# Designing a minibinder against TssJ

A protein surface built largely from β-strands poses a double chemical problem. Its nonpolar side chains are best shielded from water, yet any polar group buried along with them needs a new hydrogen-bond partner. The site considered here is such a surface, on TssJ, a type VI secretion system lipoprotein from Piscirickettsia salmonis. All structures and binding effects described here are computed, not measured.

Target sequence: MHLNVSATDHLNPDINRHPSPVVMYLYTMKQRELFDLANFKSLTNPSKTLDDSLVKSYIFEIYPGQAKALSLPLTKTENYIGIFAAYRKLPSENWKKVIDISTHPSSVTLTIKLDSNTMHINQ

Starting minibinder, 69 residues: QPKRYTEKEATKVILEMLKDNGKDVSEKEVKKAVKMVSFDGEVSPAMVWVIFIKFLNGDKNVNLLKLRQ

In the starting model, the binder's C-terminal tail runs along the target strand from S57 to I62, making backbone hydrogen bonds to target S57 and I59. Binder helix 3 lies over target V23 and I59 and reaches target N45, while binder F39 meets target Y63. Every change is made in the binder, and each trial is compared with the incumbent, the best design so far.

## Helix 3 and the start of the tail

Trial 1 makes V50I/I53S in helix 3, where V50 rests against target I59 and I53 only grazes target T44. The variant is a poorer predicted binder, and the model cannot place it reliably. Added bulk at 50 may crowd the interface, or serine may weaken the helix, but the two effects cannot be separated.

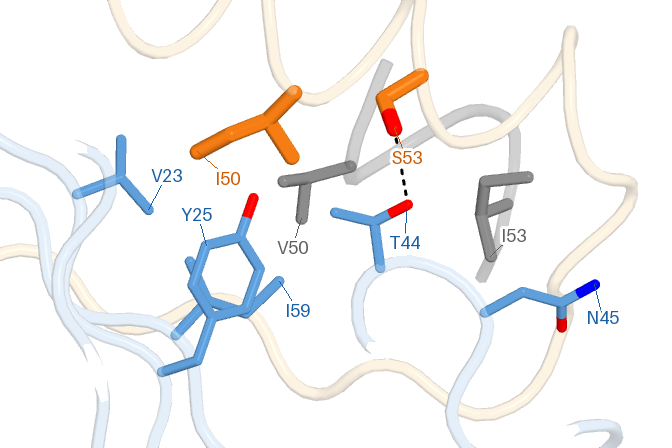
V50I/I53S near target V23, Y25, T44, N45 and I59, with old side chains in gray, new ones in orange and target residues in blue. Each close-up shows one of several predicted models, with close polar atoms joined by dashes; only those that persist from model to model count as bonds in the text.

In trial 2, W49Y replaces a helix 3 tryptophan that has no consistent contact with the target. The change is predicted to be deleterious, and the binding mode becomes uncertain. No lost contact explains this, though the larger ring may support the binder's own fold.

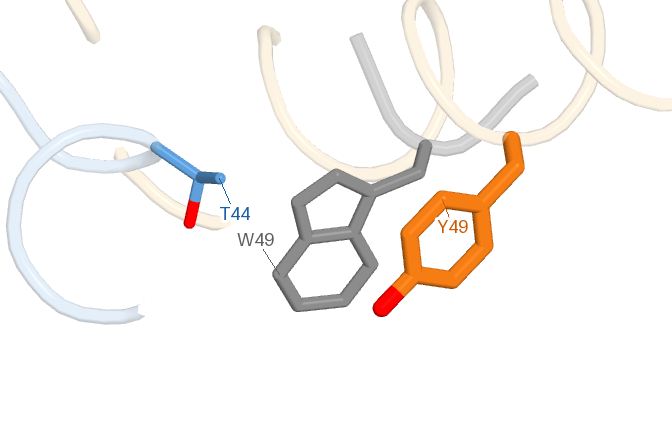
W49Y beside target T44.

Trial 3 tests N61I in the tail, at a residue that forms a backbone hydrogen bond with target S57. This variant is less likely to bind, by the model, and has no dependable placement. Asparagine readily adopts turn conformations that β-branched isoleucine resists, which could matter where the tail leaves the helix.

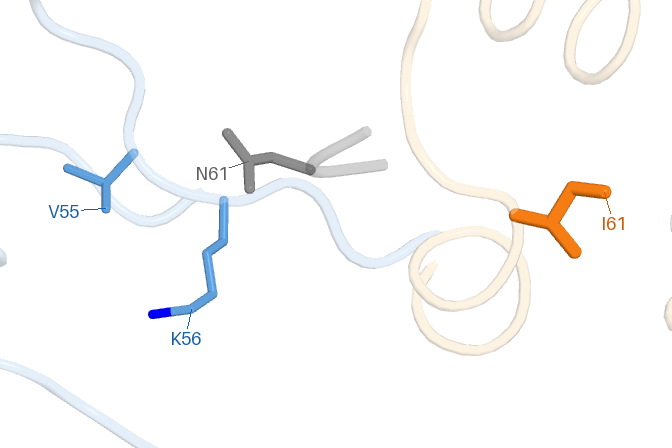
N61I laid onto the earlier design's pose, near target V55 and K56.

Trial 4 combines A46L/N61K. A46 in helix 3 brushes target V23, and N61 has its backbone bond to target S57. The pair is computed to be unfavorable, leaving no trustworthy complex. A second loss without N61 fits a conformational role for asparagine, although leucine may simply be too large at 46.

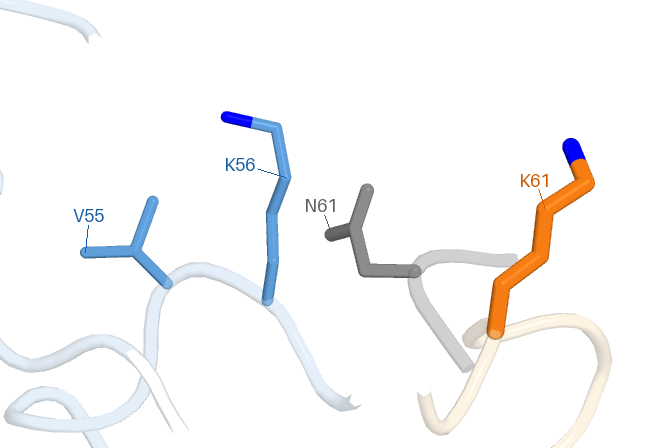
N61K laid onto the earlier design's pose, near target V55 and K56.

Trial 5, A46P/I53S, alters two helix residues that lightly touch target V23 and T44, respectively. The design is predicted to bind more weakly, and its position is unresolved. Both changes could destabilize the helix, and neither is tested alone.

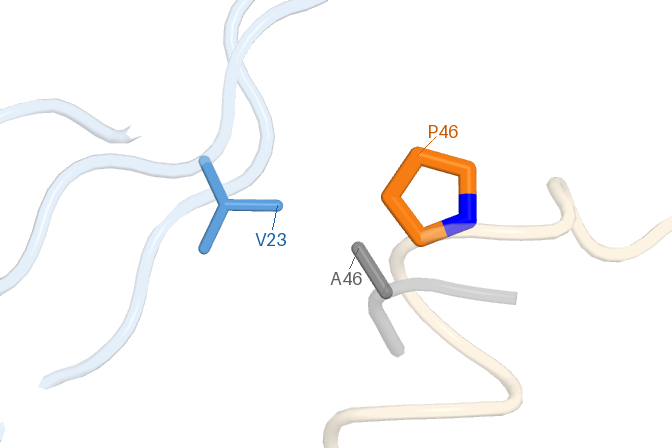
A46P next to target V23.

Trial 6 introduces I53M/N63Q. I53 skims target T44, while N63 lies against target Y58, pairs its backbone with target S57 and I59, and makes a further hydrogen bond to the S57 backbone. The result is a poorer predicted binder with no settled pose. Both new side chains are longer and more flexible, but which one matters is unknown.

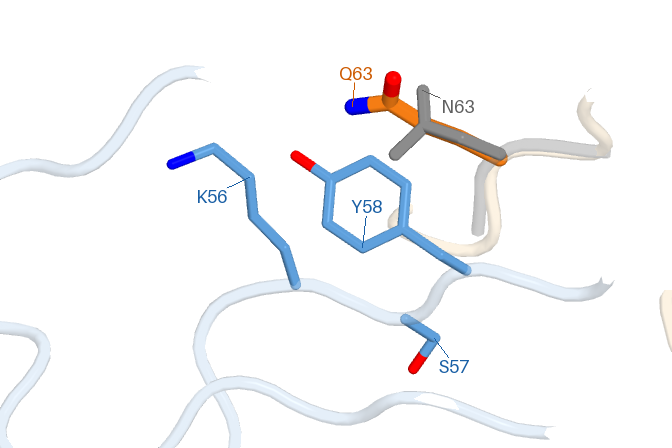
N63Q alongside target K56, S57 and Y58.

## The paired strand and the surroundings of target Y63

Trial 7 makes R4F near the binder's N-terminus, where arginine has no persistent target contact. The change is predicted to be neutral, and the starting design remains the incumbent. F4 makes only glancing contact with target Y63, apparently too little to matter here.

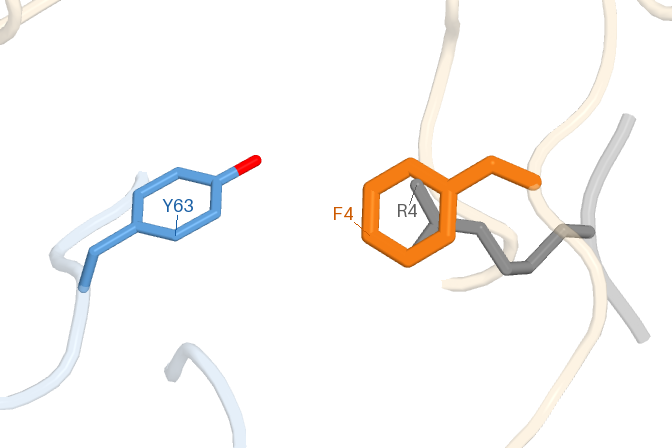
R4F near target Y63.

In trial 8, L65V shortens a tail residue that sits against target Y58 and F60 and shares a backbone hydrogen bond with target I59. The variant is a better predicted binder and becomes the incumbent. V65 keeps all these interactions, while binder L67 loses touch with target I62. Valine favors an extended backbone, so it may steady the strand pairing while still covering the aromatic rings.

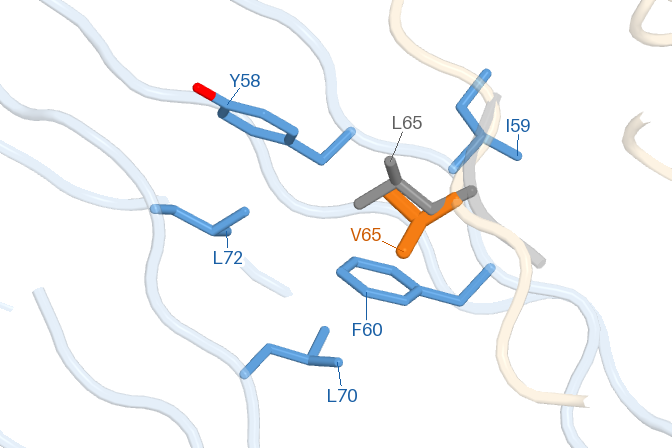
L65V among target Y58, I59, F60, L70 and L72.

Trial 9 changes the neighboring leucine, which contacts target I59, with L64E. The design is predicted to bind much more weakly, and the model finds no reliable arrangement. The likely cost is placing a carboxylate, which needs water or a polar partner, against a hydrocarbon side chain.

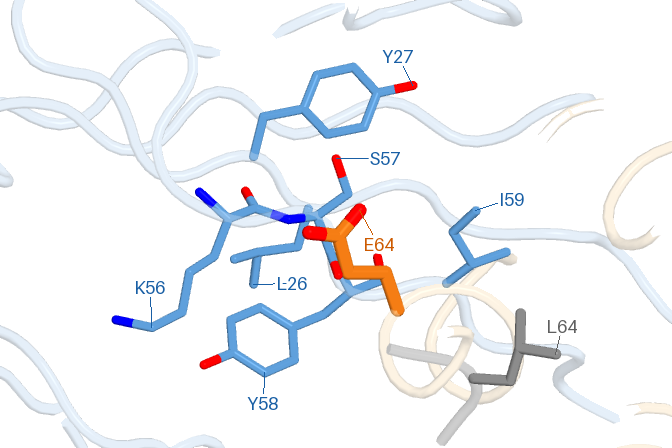
L64E laid onto the earlier design's pose, near target L26, Y27 and the stretch from K56 to I59.

Trial 10 is N63E, at the residue that bonds to the backbone of target S57 and I59 and leans on target Y58. Predicted binding is essentially unchanged, and the change is not kept. E63 preserves the backbone pairing and the ring contact, and trades the extra bond to target S57 for a salt bridge with target K56. Adjacent strand residues point in opposite directions, which may explain why glutamate is tolerated at 63 but not at 64.

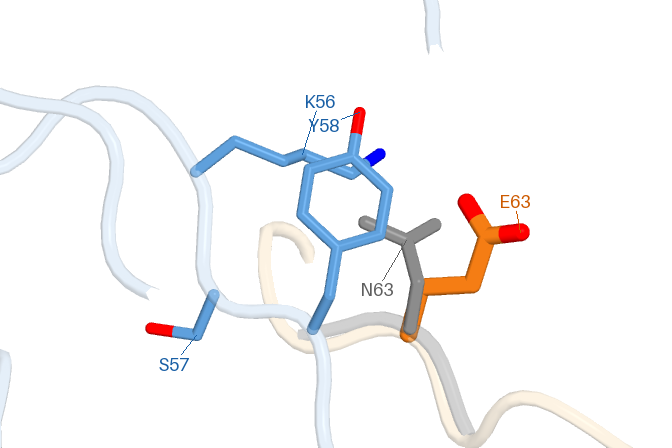
N63E with target K56, S57 and Y58.

Trial 11, F39L, removes a loop aromatic that rests on target Y63. This is computed to be strongly unfavorable, and the complex is no longer well defined. Leucine may be a poor substitute for the ring in this incumbent, either against the tyrosine or within the binder.

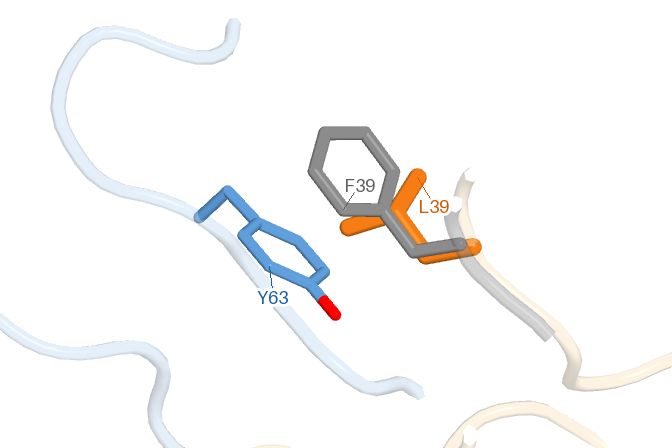
F39L laid onto the earlier design's pose, beside target Y63.

Trial 12 repeats R4F, now alongside V65, in a design where R4 hydrogen-bonds to target Y63. This time the change is predicted to be beneficial, and it is carried forward. F4 again only brushes the tyrosine, but other contacts shift. Binder W49 gains target T44 and binder V50 gains target V23, while binder N57 swaps its hydrogen bond to target N45 for a packing contact. Binder F39 leaves target Y63, and binder I53 leaves target N45. The gain may come from reseating helix 3, and the contrast with trial 7 suggests that it depends on the rest of the sequence.

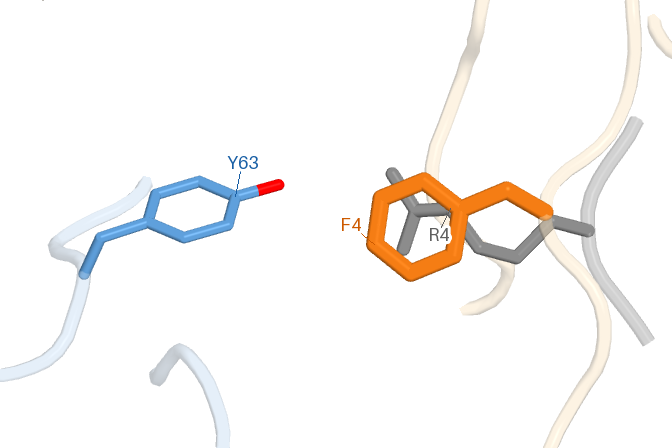
R4F and target Y63.

## Where helix 3 and the tail meet the target

Trial 13 pairs N57T/N63P. N57 contacts target N45, and N63 supplies backbone bonds to target S57 and I59 as well as contact with target Y58. The variant is far less likely to bind, by the model, and cannot be positioned with confidence. Proline lacks the amide hydrogen needed for strand pairing, making it the natural suspect, though N57T may contribute.

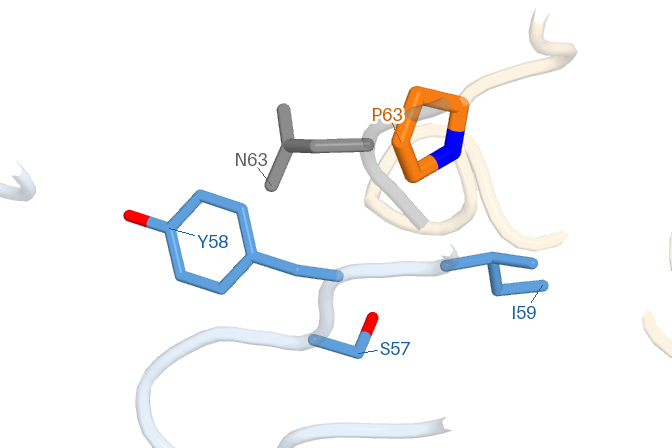
N63P against target S57, Y58 and I59.

Trial 14 makes I53P/R68P, replacing a helix residue that grazes target T44 and a tail residue that lies against target Y63. It yields a much poorer predicted binder with no credible pose. Proline within helix 3 probably disrupts it, and losing the arginine may add to the damage.

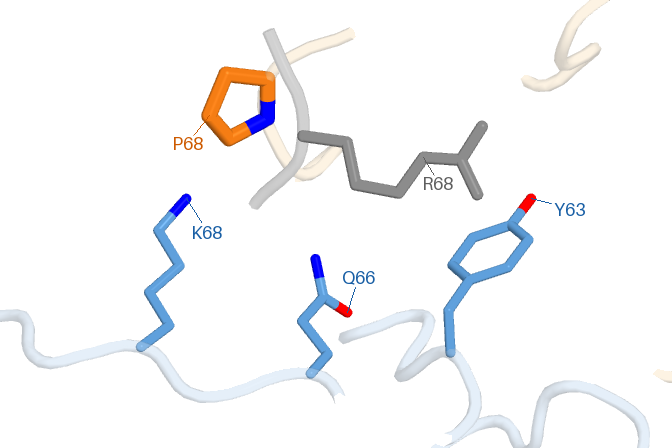
R68P near target Y63, Q66 and K68.

Trial 15 brings V62T/N63E to the tail. V62 touches target I59, and N63 pairs with the target strand beside target Y58. The design is predicted to bind much more tightly and becomes the incumbent. T62 keeps the contact with target I59 and now both touches and hydrogen-bonds to target S57. E63 retains the backbone pairing and ring contact, without the salt bridge of trial 10. Elsewhere, binder R68 gains a hydrogen bond to target Y63, and binder D59 loses one to target S47.

Threonine has valine's shape but carries a hydroxyl, which suits a spot between a serine and an isoleucine. The earlier neutrality of N63E points toward T62, but that test used a different incumbent, so the credit stays with the pair.

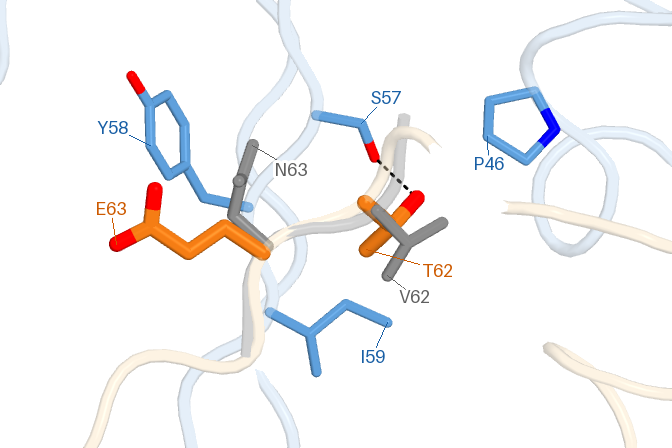
V62T/N63E with target P46, S57, Y58 and I59.

## The nonpolar patches and the Y63 rim

Trial 16 tests F39R/V65I. F39 now has no lasting target contact, while V65 covers target Y58 and F60 and bonds to the backbone of target I59. The combination is predicted to be strongly deleterious. I65 keeps valine's contacts, and R39 reaches target Y63. Binder R68 abandons that tyrosine and makes a backbone hydrogen bond with target K68, and binder W49 loses target T44. Either change could be behind the shift.

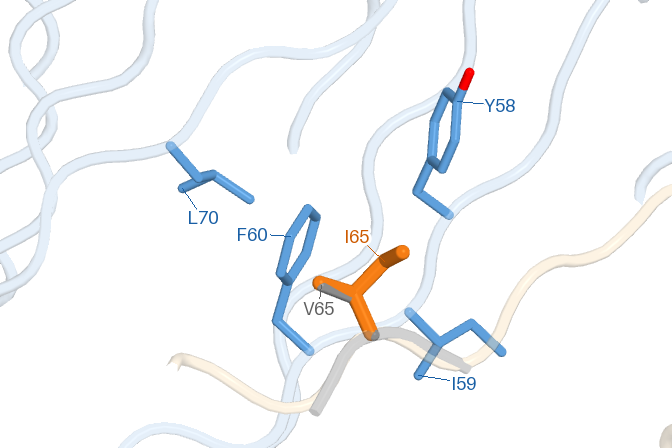
V65I among target Y58, I59, F60 and L70.

Trial 17 makes F39R/A46S, again replacing the disengaged F39, along with the alanine that brushes target V23. The outcome is computed to be neutral, so the incumbent stands. S46 stays in light contact with target V23, and R39 again takes the place of binder R68 on target Y63. Unless serine compensates, F39R is tolerable here, which implicates V65I in trial 16. With leucine also inferior to valine, position 65 appears to have limited room.

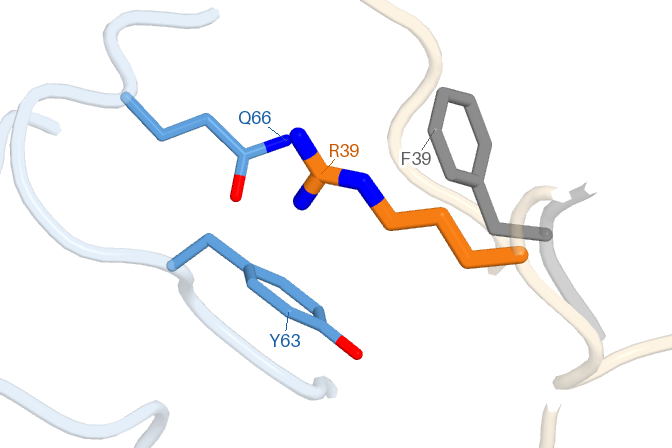
F39R near target Y63 and Q66.

In trial 18, V50A trims the helix residue that sits on target V23 and I59. The variant is predicted to bind more weakly. A50 only just reaches target V23 and Y25, and binder W49 loses target T44. Binder M47 picks up target I59 and binder T62 picks up target Y58, but these contacts apparently cannot make up for a less well filled nonpolar patch.

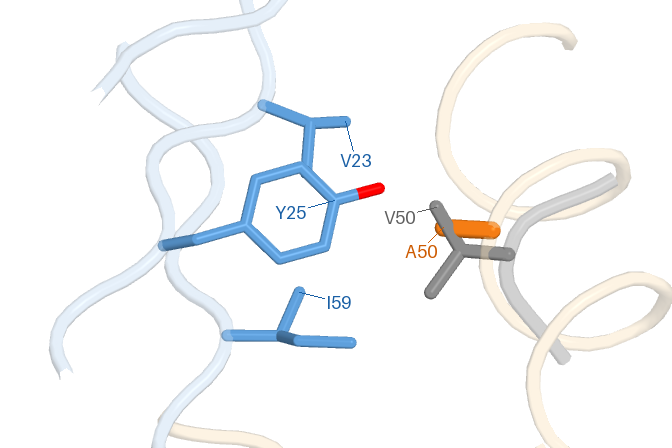
V50A over target V23, Y25 and I59.

Trial 19, R68M, replaces the arginine that both lies against target Y63 and hydrogen-bonds to it. The change is computed to be highly unfavorable. M68 touches target Y63 and Q66 but makes no hydrogen bond. That loss is an incomplete explanation, since trial 17 gives up the same bond at no net cost. Both results would fit a preference for an arginine near the tyrosine, supplied there by R39.

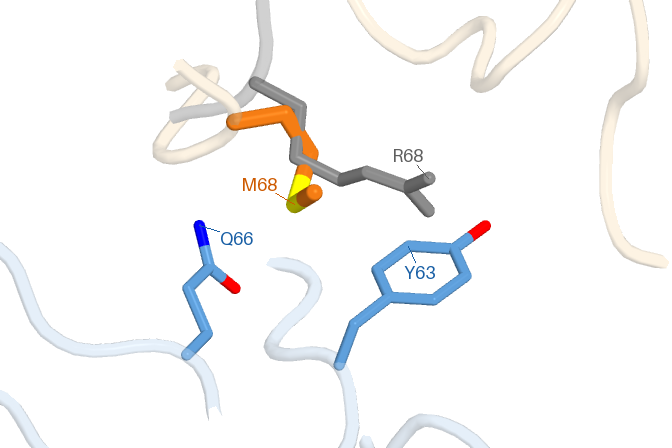
R68M beside target Y63 and Q66.

## The whole interface

The best design is that of trial 15, carrying R4F/V62T/N63E/L65V. It is a far better predicted binder than the starting design, and its interface is modelled with confidence.

Final sequence: QPKFYTEKEATKVILEMLKDNGKDVSEKEVKKAVKMVSFDGEVSPAMVWVIFIKFLNGDKNTELVKLRQ

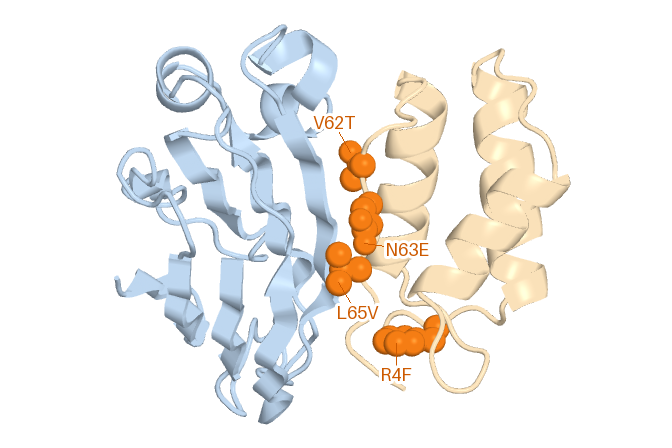
The final complex, with the target in pale blue, the binder in pale orange and the side chains that differ from the start as orange spheres.

The predictions favor a tail that pairs with the backbone of target S57 and I59, with side chains matched to each face of that strand. On one face, binder T62 offers a hydroxyl to target S57 and nonpolar L64 covers target I59. On the other, position 63 accepts asparagine or glutamate, and compact V65 suits target Y58 and F60. Binder L67 extends the cover to target F60, K68 and L70, though it is never varied.

In helix 3, the predictions favor valine at 50 over target V23 and I59, and tryptophan at 49 beside target T44. Near target Y63, they favor phenylalanine at 4 and arginine at 68. Binder S44 and M47 meet target E61, binder N57 meets target T44 and N45, and binder Q1 bonds to target D14, but none of these is tested alone.

The changes to avoid, by the model, are a negative charge at 64, alanine at 50, tyrosine at 49, methionine at 68 and, at least before F4 is present, leucine at 39. Replacing N61 or I53, enlarging V65, and putting proline in helix 3 or the tail also look unfavorable, although much of that evidence comes from paired changes.